# Fitting a minibinder to a bacterial reductase

How can a small helical protein grip a surface where oily side chains lie among charges and exposed backbone? It has to cover the nonpolar groups while offering the polar ones partners to replace water. That is the problem at this site on bacterial NADPH-dependent 7-cyano-7-deazaguanine reductase.

The target sequence: MKKELLEVFDNQFPDRDYTIEIVNPEFTSVCPKTGLPDFGTITLRYVPDKVCIELKSLKYYYLEFRNAGIFYENITNTILDHMISALHPRTLTVTTEWKARGGITETVTASYSSADKA

The starting binder, 69 residues long: GSPFKRKNKKKRRRYVSDPRDRVEFDRLFDRLADAFENDLPYSVIERATDNVYDHIDRAQARAAARAAQ

The two are predicted to dock like this:
């Protein structure tokens, strides 16, 4: 559904491994329990294979979650799956850090390696 | 589907027992809903959300203090 917004461009240096880290400190979604906004930071860290993610499309992709009432763990794993489908990367880690009330914070990490899926 | 449907307002409003605190809750919730519906900047929506949560916490602390008297 939302993954159709993701656009990519060719990796011009496919013969070496290099790491791309992209941080969105202004991610928001809706808490399914309270109906109020949740606020988080999403970090993508990946080694590209054939393509790299285009950042403007990624911004619009993240904005599609703005009204989504979904738990932090599910957001993180959904983004991982969509990024795998768009990038087919050598490695990818999605880390989400969530602002919480009541003194408890949550960080969710989900990872992929093409060697594990081969 | 707006996340600020009347059922969500009712749900959070129930945690605020004093009528005076409920008047302020309604004001803060409506400000948040307006900010969200009008796509105001992230920082504005975040602050409005903080105001709602902080008010609920303070209202519950006041109610607990009255019950302990």

Every structure and every effect on binding here comes from computation, not experiment. Each round makes two swaps in the current lead, the best binder so far, and they carry forward only if the variant improves on it. Residues belong to the binder unless marked as the target's.

## Round 1

Would phenylalanine 4 to serine with tyrosine 53 to valine make the binder better? Probably not; predicted binding looks about the same.

In helix 1, Ser4 gives up Phe4's contact with target Pro37. In helix 3, Tyr53 hydrogen-bonds to target Thr34 and rests against target Leu36 and Arg101, whereas Val53 only grazes that leucine. The binder shifts and finds new contacts through Phe36 and Tyr42, which may compensate.

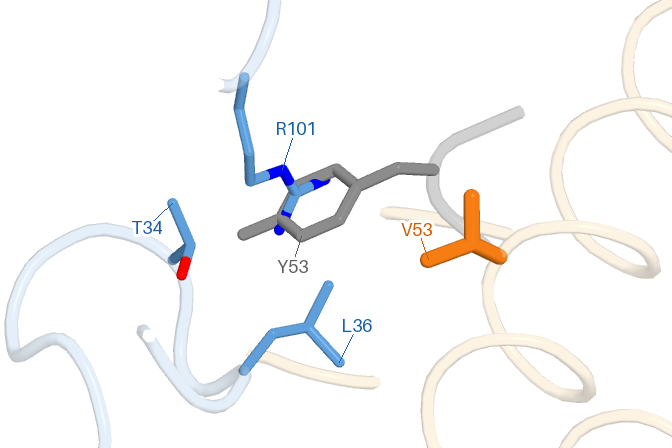
Tyrosine 53 to valine, with the old side chain gray, the new one orange, and target Thr34, Leu36 and Arg101 blue. Here and below, any dashes link polar atoms that lie close in one sampled model; a bond that most other predictions lack is treated as absent in the text.

## Round 2

Does phenylalanine 4 to arginine with aspartate 54 to histidine outperform the current lead? No; it is predicted to underperform.

Phe4 covers target Pro37, while Asp54 has no lasting partner. The variant cannot be placed reliably, so its contacts offer no explanation.

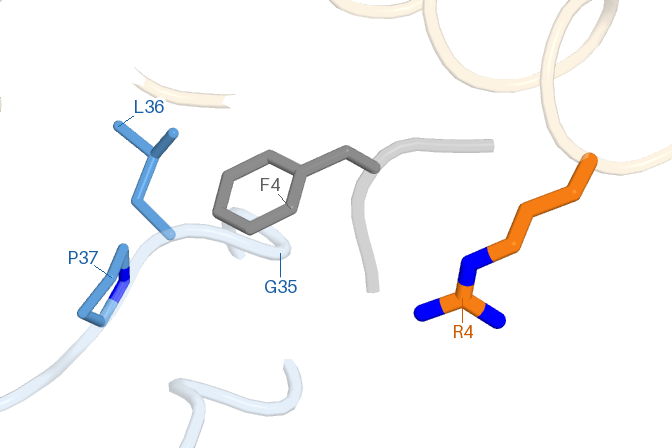
Phenylalanine 4 to arginine, overlaid on the earlier pose beside target Gly35, Leu36 and Pro37.

## Round 3

How would leucine 32 to histidine with tyrosine 42 to glutamate change the interaction? The pair is expected to weaken it.

Leu32, in helix 2, meets target Pro37, and Tyr42, in helix 3, lies against target Glu26 and Phe39. The variant's position is uncertain, but polar replacements plausibly suit those rings poorly, and Glu42 could repel the target's glutamate.

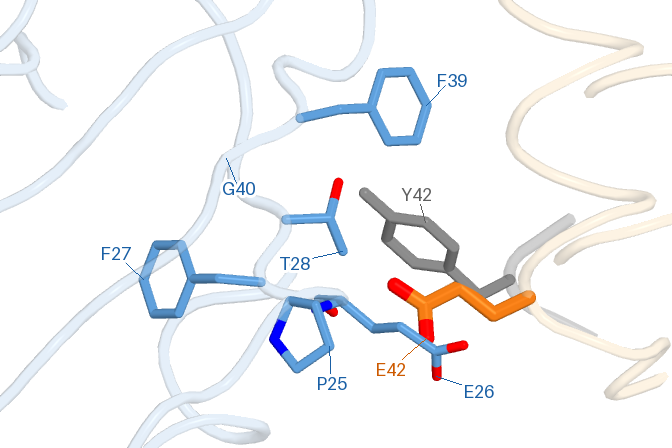
Tyrosine 42 to glutamate, overlaid on the earlier pose near target Glu26, Phe27 and Phe39.

## Round 4

What is the predicted effect of glutamate 46 to aspartate with valine 52 to alanine on binding? Negative.

Both swaps shorten helix 3 side chains. Glu46 touches target Phe39 and forms a salt bridge with target Lys99, while Val52 meets target Leu36. Lost reach could matter, but no dependable pose emerges to show which contact suffers.

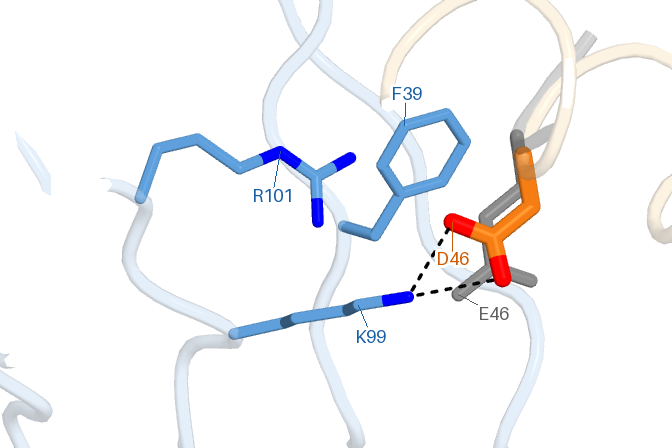
Glutamate 46 to aspartate beside target Phe39, Lys99 and Arg101.

## Round 5

Would lysine 5 to tryptophan with isoleucine 45 to methionine make the binder better? Probably, yes; the predicted gain is large.

Lys5 has no stable partner, but Trp5 lays its broad ring on target Pro37, as Phe4 moves from there to target Asn67. In helix 3, the longer, more flexible Met45 keeps isoleucine's contact with target Phe39 and also reaches target Arg66. Either swap may help by burying more surface. Both enter the current lead.

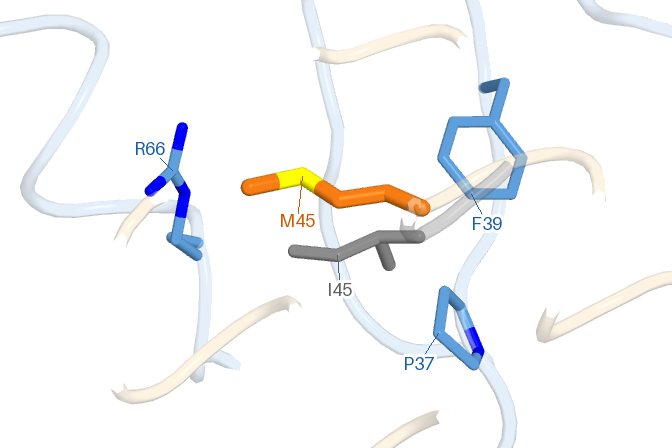
Isoleucine 45 to methionine near target Pro37, Phe39 and Arg66.

## Round 6

Is it correct that arginine 12 to glutamine with phenylalanine 36 to glutamate outperforms the current lead? No; its computed binding is far worse.

Gln12 preserves Arg12's contacts with target Thr34 and Leu36. In helix 2, Phe36 spans target Thr28, Pro37, Phe39 and Arg66, whereas Glu36 offers only a salt bridge to that arginine. Tyr42 also loses two hydrogen bonds to the target backbone. Removing the ring may be costly when it covers this much surface.

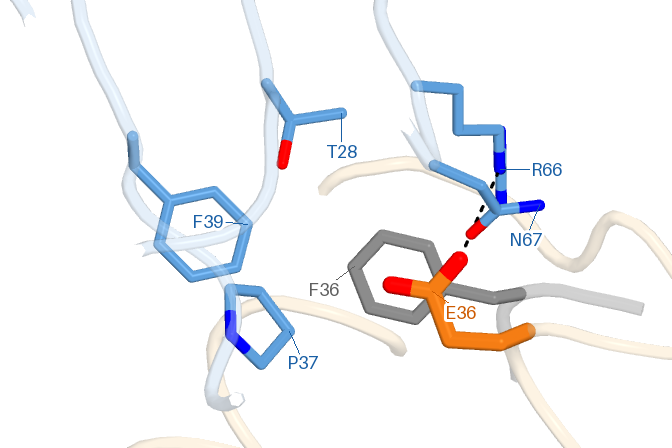
Phenylalanine 36 to glutamate among target Thr28, Pro37, Phe39 and Arg66.

## Round 7

How would asparagine 8 to arginine with arginine 12 to tyrosine change the interaction? In the prediction, they weaken it greatly.

From helix 1, Asn8 and Arg12 hydrogen-bond to the backbone of target Gly35 and Thr34, respectively. A long arginine or rigid ring might crowd this close approach, although the variant yields no trustworthy pose to confirm it.

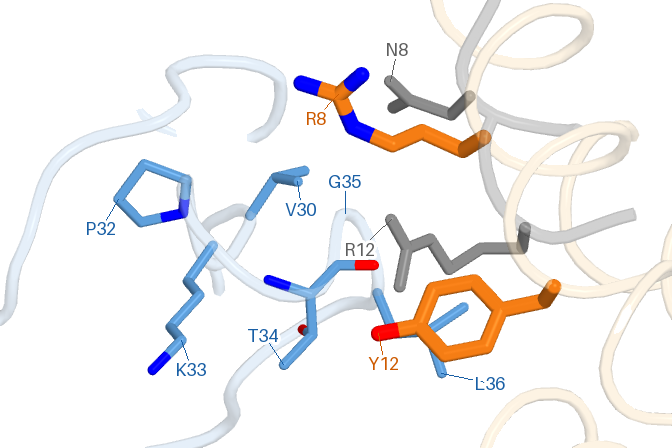
Asparagine 8 to arginine and arginine 12 to tyrosine near target Thr34, Gly35 and Leu36.

## Round 8

What is the modelled effect of lysine 11 to tyrosine with aspartate 39 to glutamate? Negative.

Lys11 hydrogen-bonds to the backbone of target Pro32; Tyr11 bonds to that of target Lys33 and touches target Thr34. In the binder's loop, Glu39 retains Asp39's salt bridge to target Arg66. These reasonable contacts hardly explain the decline, though Tyr42 again loses two hydrogen bonds.

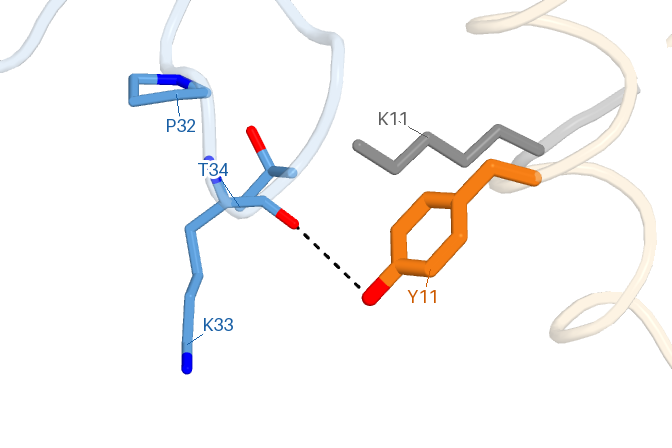
Lysine 11 to tyrosine beside target Pro32, Lys33 and Thr34.

## Round 9

Would phenylalanine 29 to leucine with aspartate 39 to lysine improve the binder? Probably not; predicted binding looks far worse.

Phe29, in helix 2, sits against target Leu36, which the smaller Leu29 scarcely reaches. Lys39 replaces a salt bridge with a positive charge beside positive target Arg66. Repulsion and looser packing may both contribute.

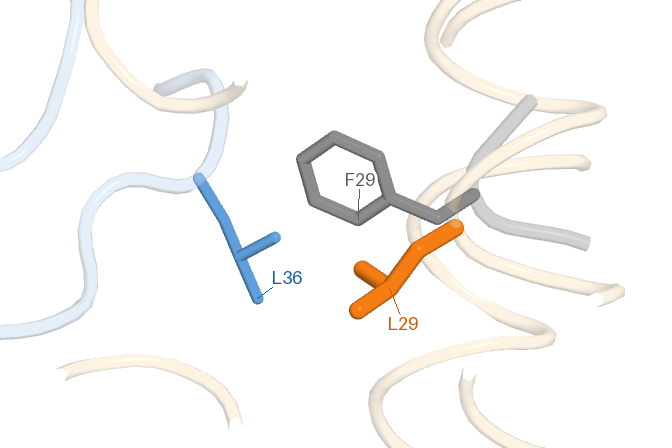
Phenylalanine 29 to leucine beside target Leu36.

## Round 10

Does arginine 12 to serine with tyrosine 15 to leucine outperform the current lead? Yes; it is predicted to bind better.

Ser12 lacks arginine's packing against target Thr34, but bonds to it backbone to backbone and still touches target Leu36. Leu15 settles against that threonine, where Tyr15 has no consistent contact, and Lys11 gains packing on target Thr34 and Gly35. Smaller side chains may let helix 1 fit more snugly. Both swaps carry forward.

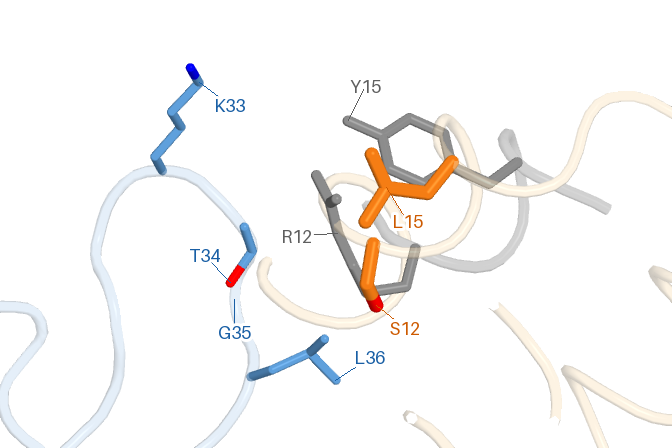
Arginine 12 to serine and tyrosine 15 to leucine near target Thr34, Gly35 and Leu36.

## Round 11

How would phenylalanine 4 to tyrosine with glutamate 46 to isoleucine change the interaction? By prediction, they likely wouldn't change it.

Tyr4 keeps the ring contacts with target Val30 and Asn67 and adds hydrogen bonds to the backbone of target Asn67 and Gly69. Ile46 still meets target Phe39 but cannot form the salt bridge to target Lys99. Gain and loss may cancel, or both may be small.

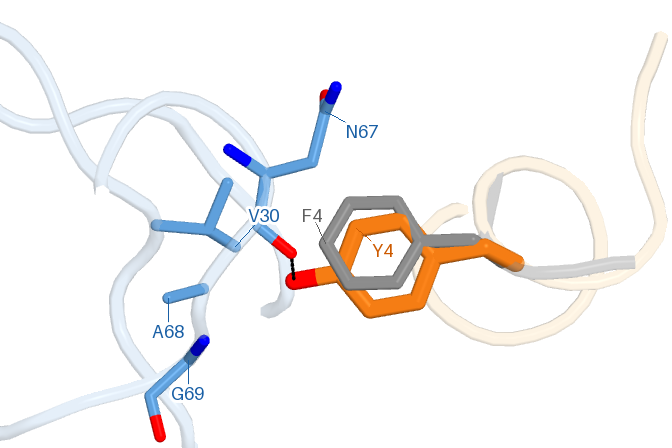
Phenylalanine 4 to tyrosine near target Val30, Asn67 and Gly69.

## Round 12

What is the expected effect on binding of phenylalanine 36 to leucine with aspartate 39 to threonine? Negative.

Local contacts change little: both residues at 36 touch target Pro37, and both at 39 merely brush target Arg66. The cost may be indirect, since Trp5 loses target Pro37, Tyr42 loses target Thr28, and Met45 loses target Arg66.

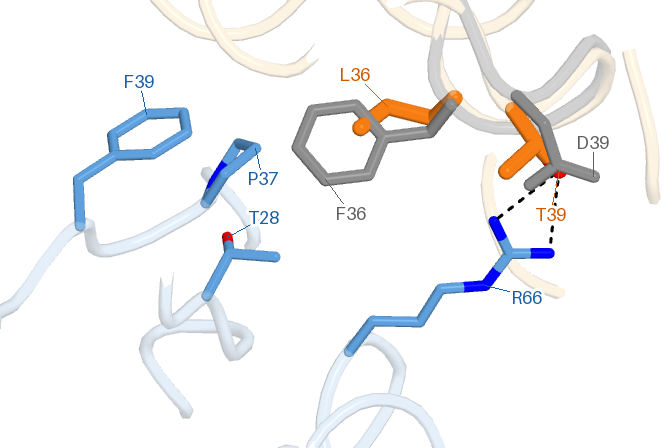
Phenylalanine 36 to leucine and aspartate 39 to threonine near target Pro37, Phe39 and Arg66.

## Round 13

Would lysine 11 to aspartate with leucine 32 to tyrosine make the binder better? Probably not; modelled binding is much worse.

Aspartate cannot donate the hydrogen bond that Lys11 gives to the backbone of target Pro32, and tyrosine may be too bulky for Leu32's place against target Pro37. Without a reliable pose, both ideas remain conjecture.

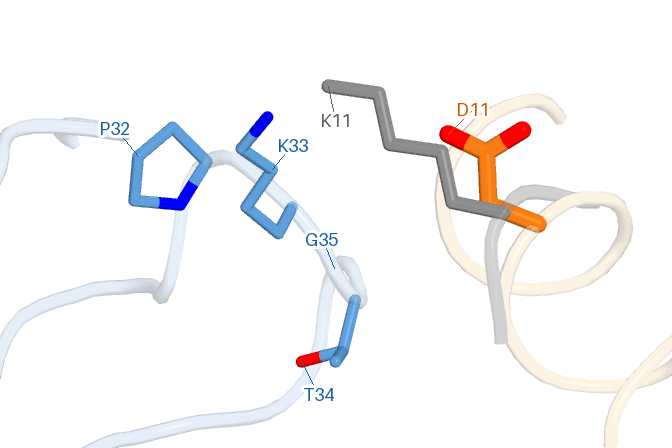
Lysine 11 to aspartate beside target Pro32, Thr34 and Gly35.

## Round 14

Is it correct that leucine 32 to glycine with tyrosine 42 to methionine outperforms the current lead? No; it is predicted to fall far behind.

Gly32 has no side chain to cover target Pro37 and may loosen helix 2. Met42 still touches target Glu26 and Phe39, but gives up tyrosine's packing against target Phe27 and Thr28 and its hydrogen bond to the target backbone. Either loss could be responsible.

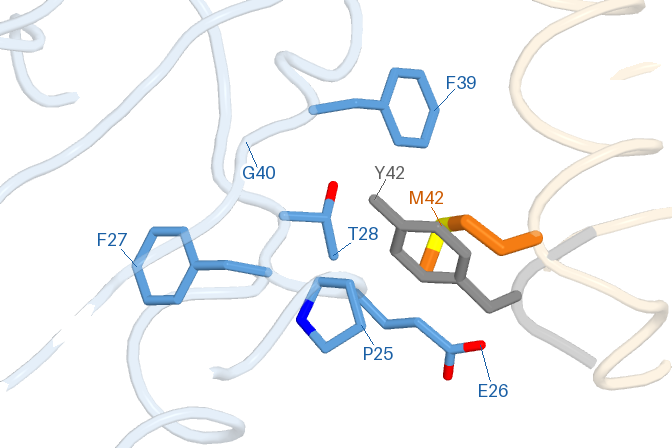
Tyrosine 42 to methionine among target Glu26, Phe27, Thr28 and Phe39.

## Round 15

How would asparagine 8 to arginine with phenylalanine 36 to methionine change the interaction? They are expected to weaken it sharply.

Arg8 touches target Gly35 as Asn8 does, and Met36 keeps target Pro37 while adding target Arg66. These contacts leave the drop unexplained. Arg8 also appears in round 7's large loss, which casts suspicion on it without isolating it.

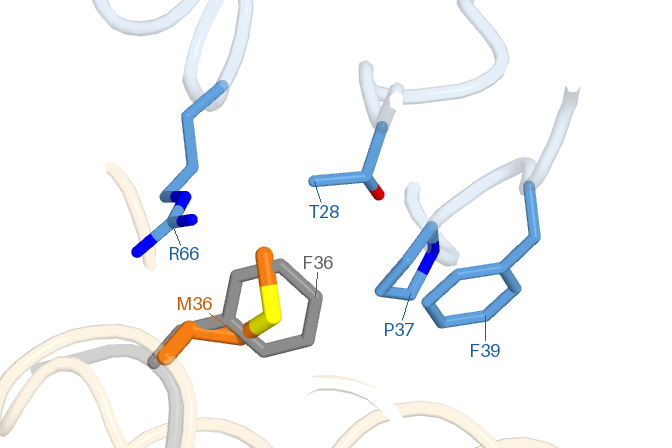
Phenylalanine 36 to methionine near target Pro37, Phe39 and Arg66.

## Round 16

What is the computed effect of methionine 45 to leucine with glutamate 46 to aspartate? Neutral.

Leu45 reaches target Phe39 and Arg66, as methionine does. Asp46 leaves target Phe39 but pairs with target Arg101 as well as Lys99. This tolerance hints that round 4's decline involves Ala52, although the lead has changed since then.

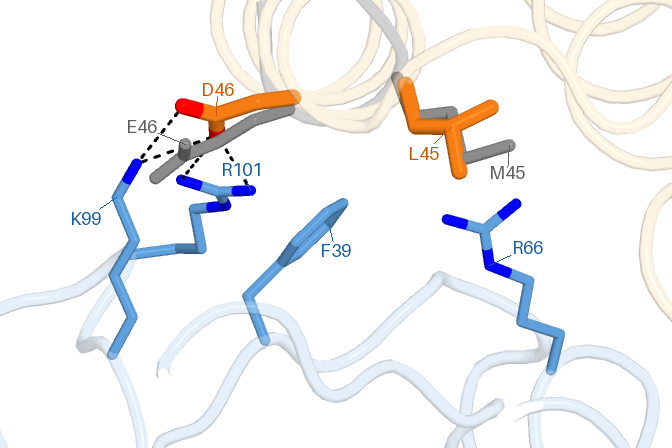
Methionine 45 to leucine and glutamate 46 to aspartate near target Phe39, Arg66, Lys99 and Arg101.

## Round 17

Would tryptophan 5 to tyrosine with phenylalanine 36 to glutamate improve the binder? Probably not; predicted binding looks essentially unchanged.

Tyr5 keeps a ring on target Pro37 but loses target Val30. Glu36 leaves that proline and only skims target Asn67. The same glutamate accompanies a large loss in round 6, but here the Phe36 it replaces touches only the proline, so there may be less to lose. The partner swap also differs.

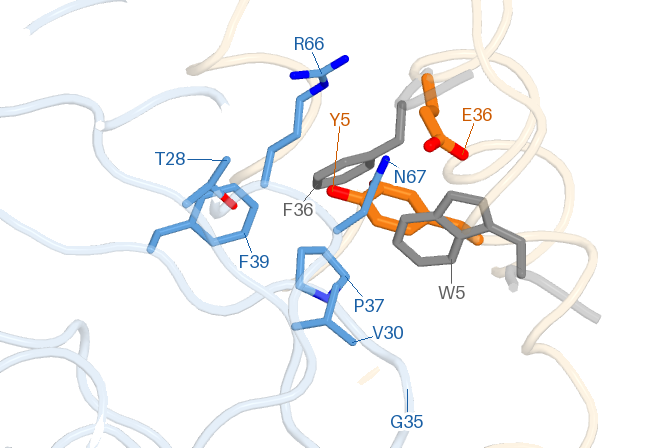
Tryptophan 5 to tyrosine and phenylalanine 36 to glutamate near target Val30, Pro37 and Asn67.

## Round 18

Does serine 2 to asparagine with asparagine 8 to glutamine outperform the current lead? Yes; its predicted binding is better.

Neither residue at position 2 holds onto the target. Gln8, one carbon longer than asparagine, keeps target Gly35 and also reaches target Val30. That reach is the likelier explanation, though it is not tested alone. Both swaps are kept.

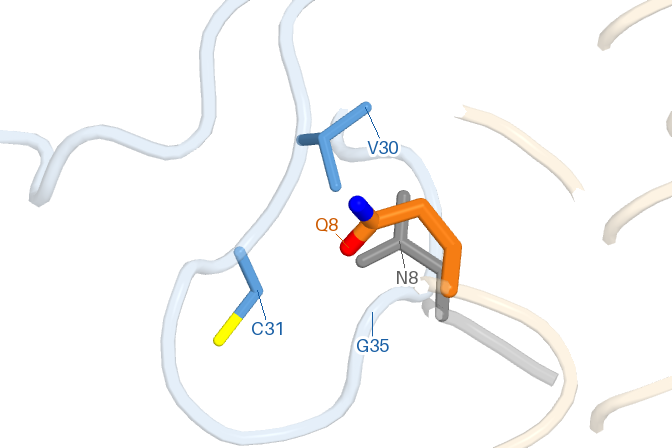
Asparagine 8 to glutamine beside target Val30, Cys31 and Gly35.

## What this target wants

The best design combines the swaps of rounds 5, 10 and 18. It has a confidently modelled interface and is predicted to bind far better than the start.

Its sequence: GNPFWRKQKKKSRRLVSDPRDRVEFDRLFDRLADAFENDLPYSVMERATDNVYDHIDRAQARAAARAAQ

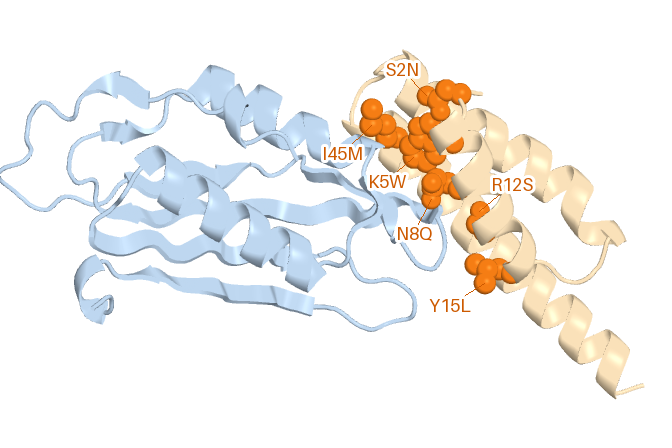
The whole final complex, with the target pale blue, the binder pale orange, and side chains that differ from the start as orange spheres.

Because swaps come in pairs, preferences at single positions are inferences. The predictions favor nonpolar cover for target Leu36, Pro37 and Phe39: an aromatic ring at 5, Phe29, Leu32, and methionine or leucine at 45. Tyr42 adds both a ring and a hydrogen bond to the target backbone. Phenylalanine is the safest choice at 36, though replaceable in one setting.

Along target Pro32 to Gly35, they favor a neutral amide at 8, lysine at 11, a small residue at 12 and leucine at 15. Around the nonpolar patch, they favor Asp39 facing target Arg66. Glu46 and Asp50 meet the target's Lys99 and Arg101 patch, although 46 can accept isoleucine and 50 is untested. Positions 4 and 53 also show some latitude.

The predictions disfavor variants that put arginine at 8, replace Lys11, Leu32 or Tyr42, or give up Asp39, especially for a positive charge beside target Arg66.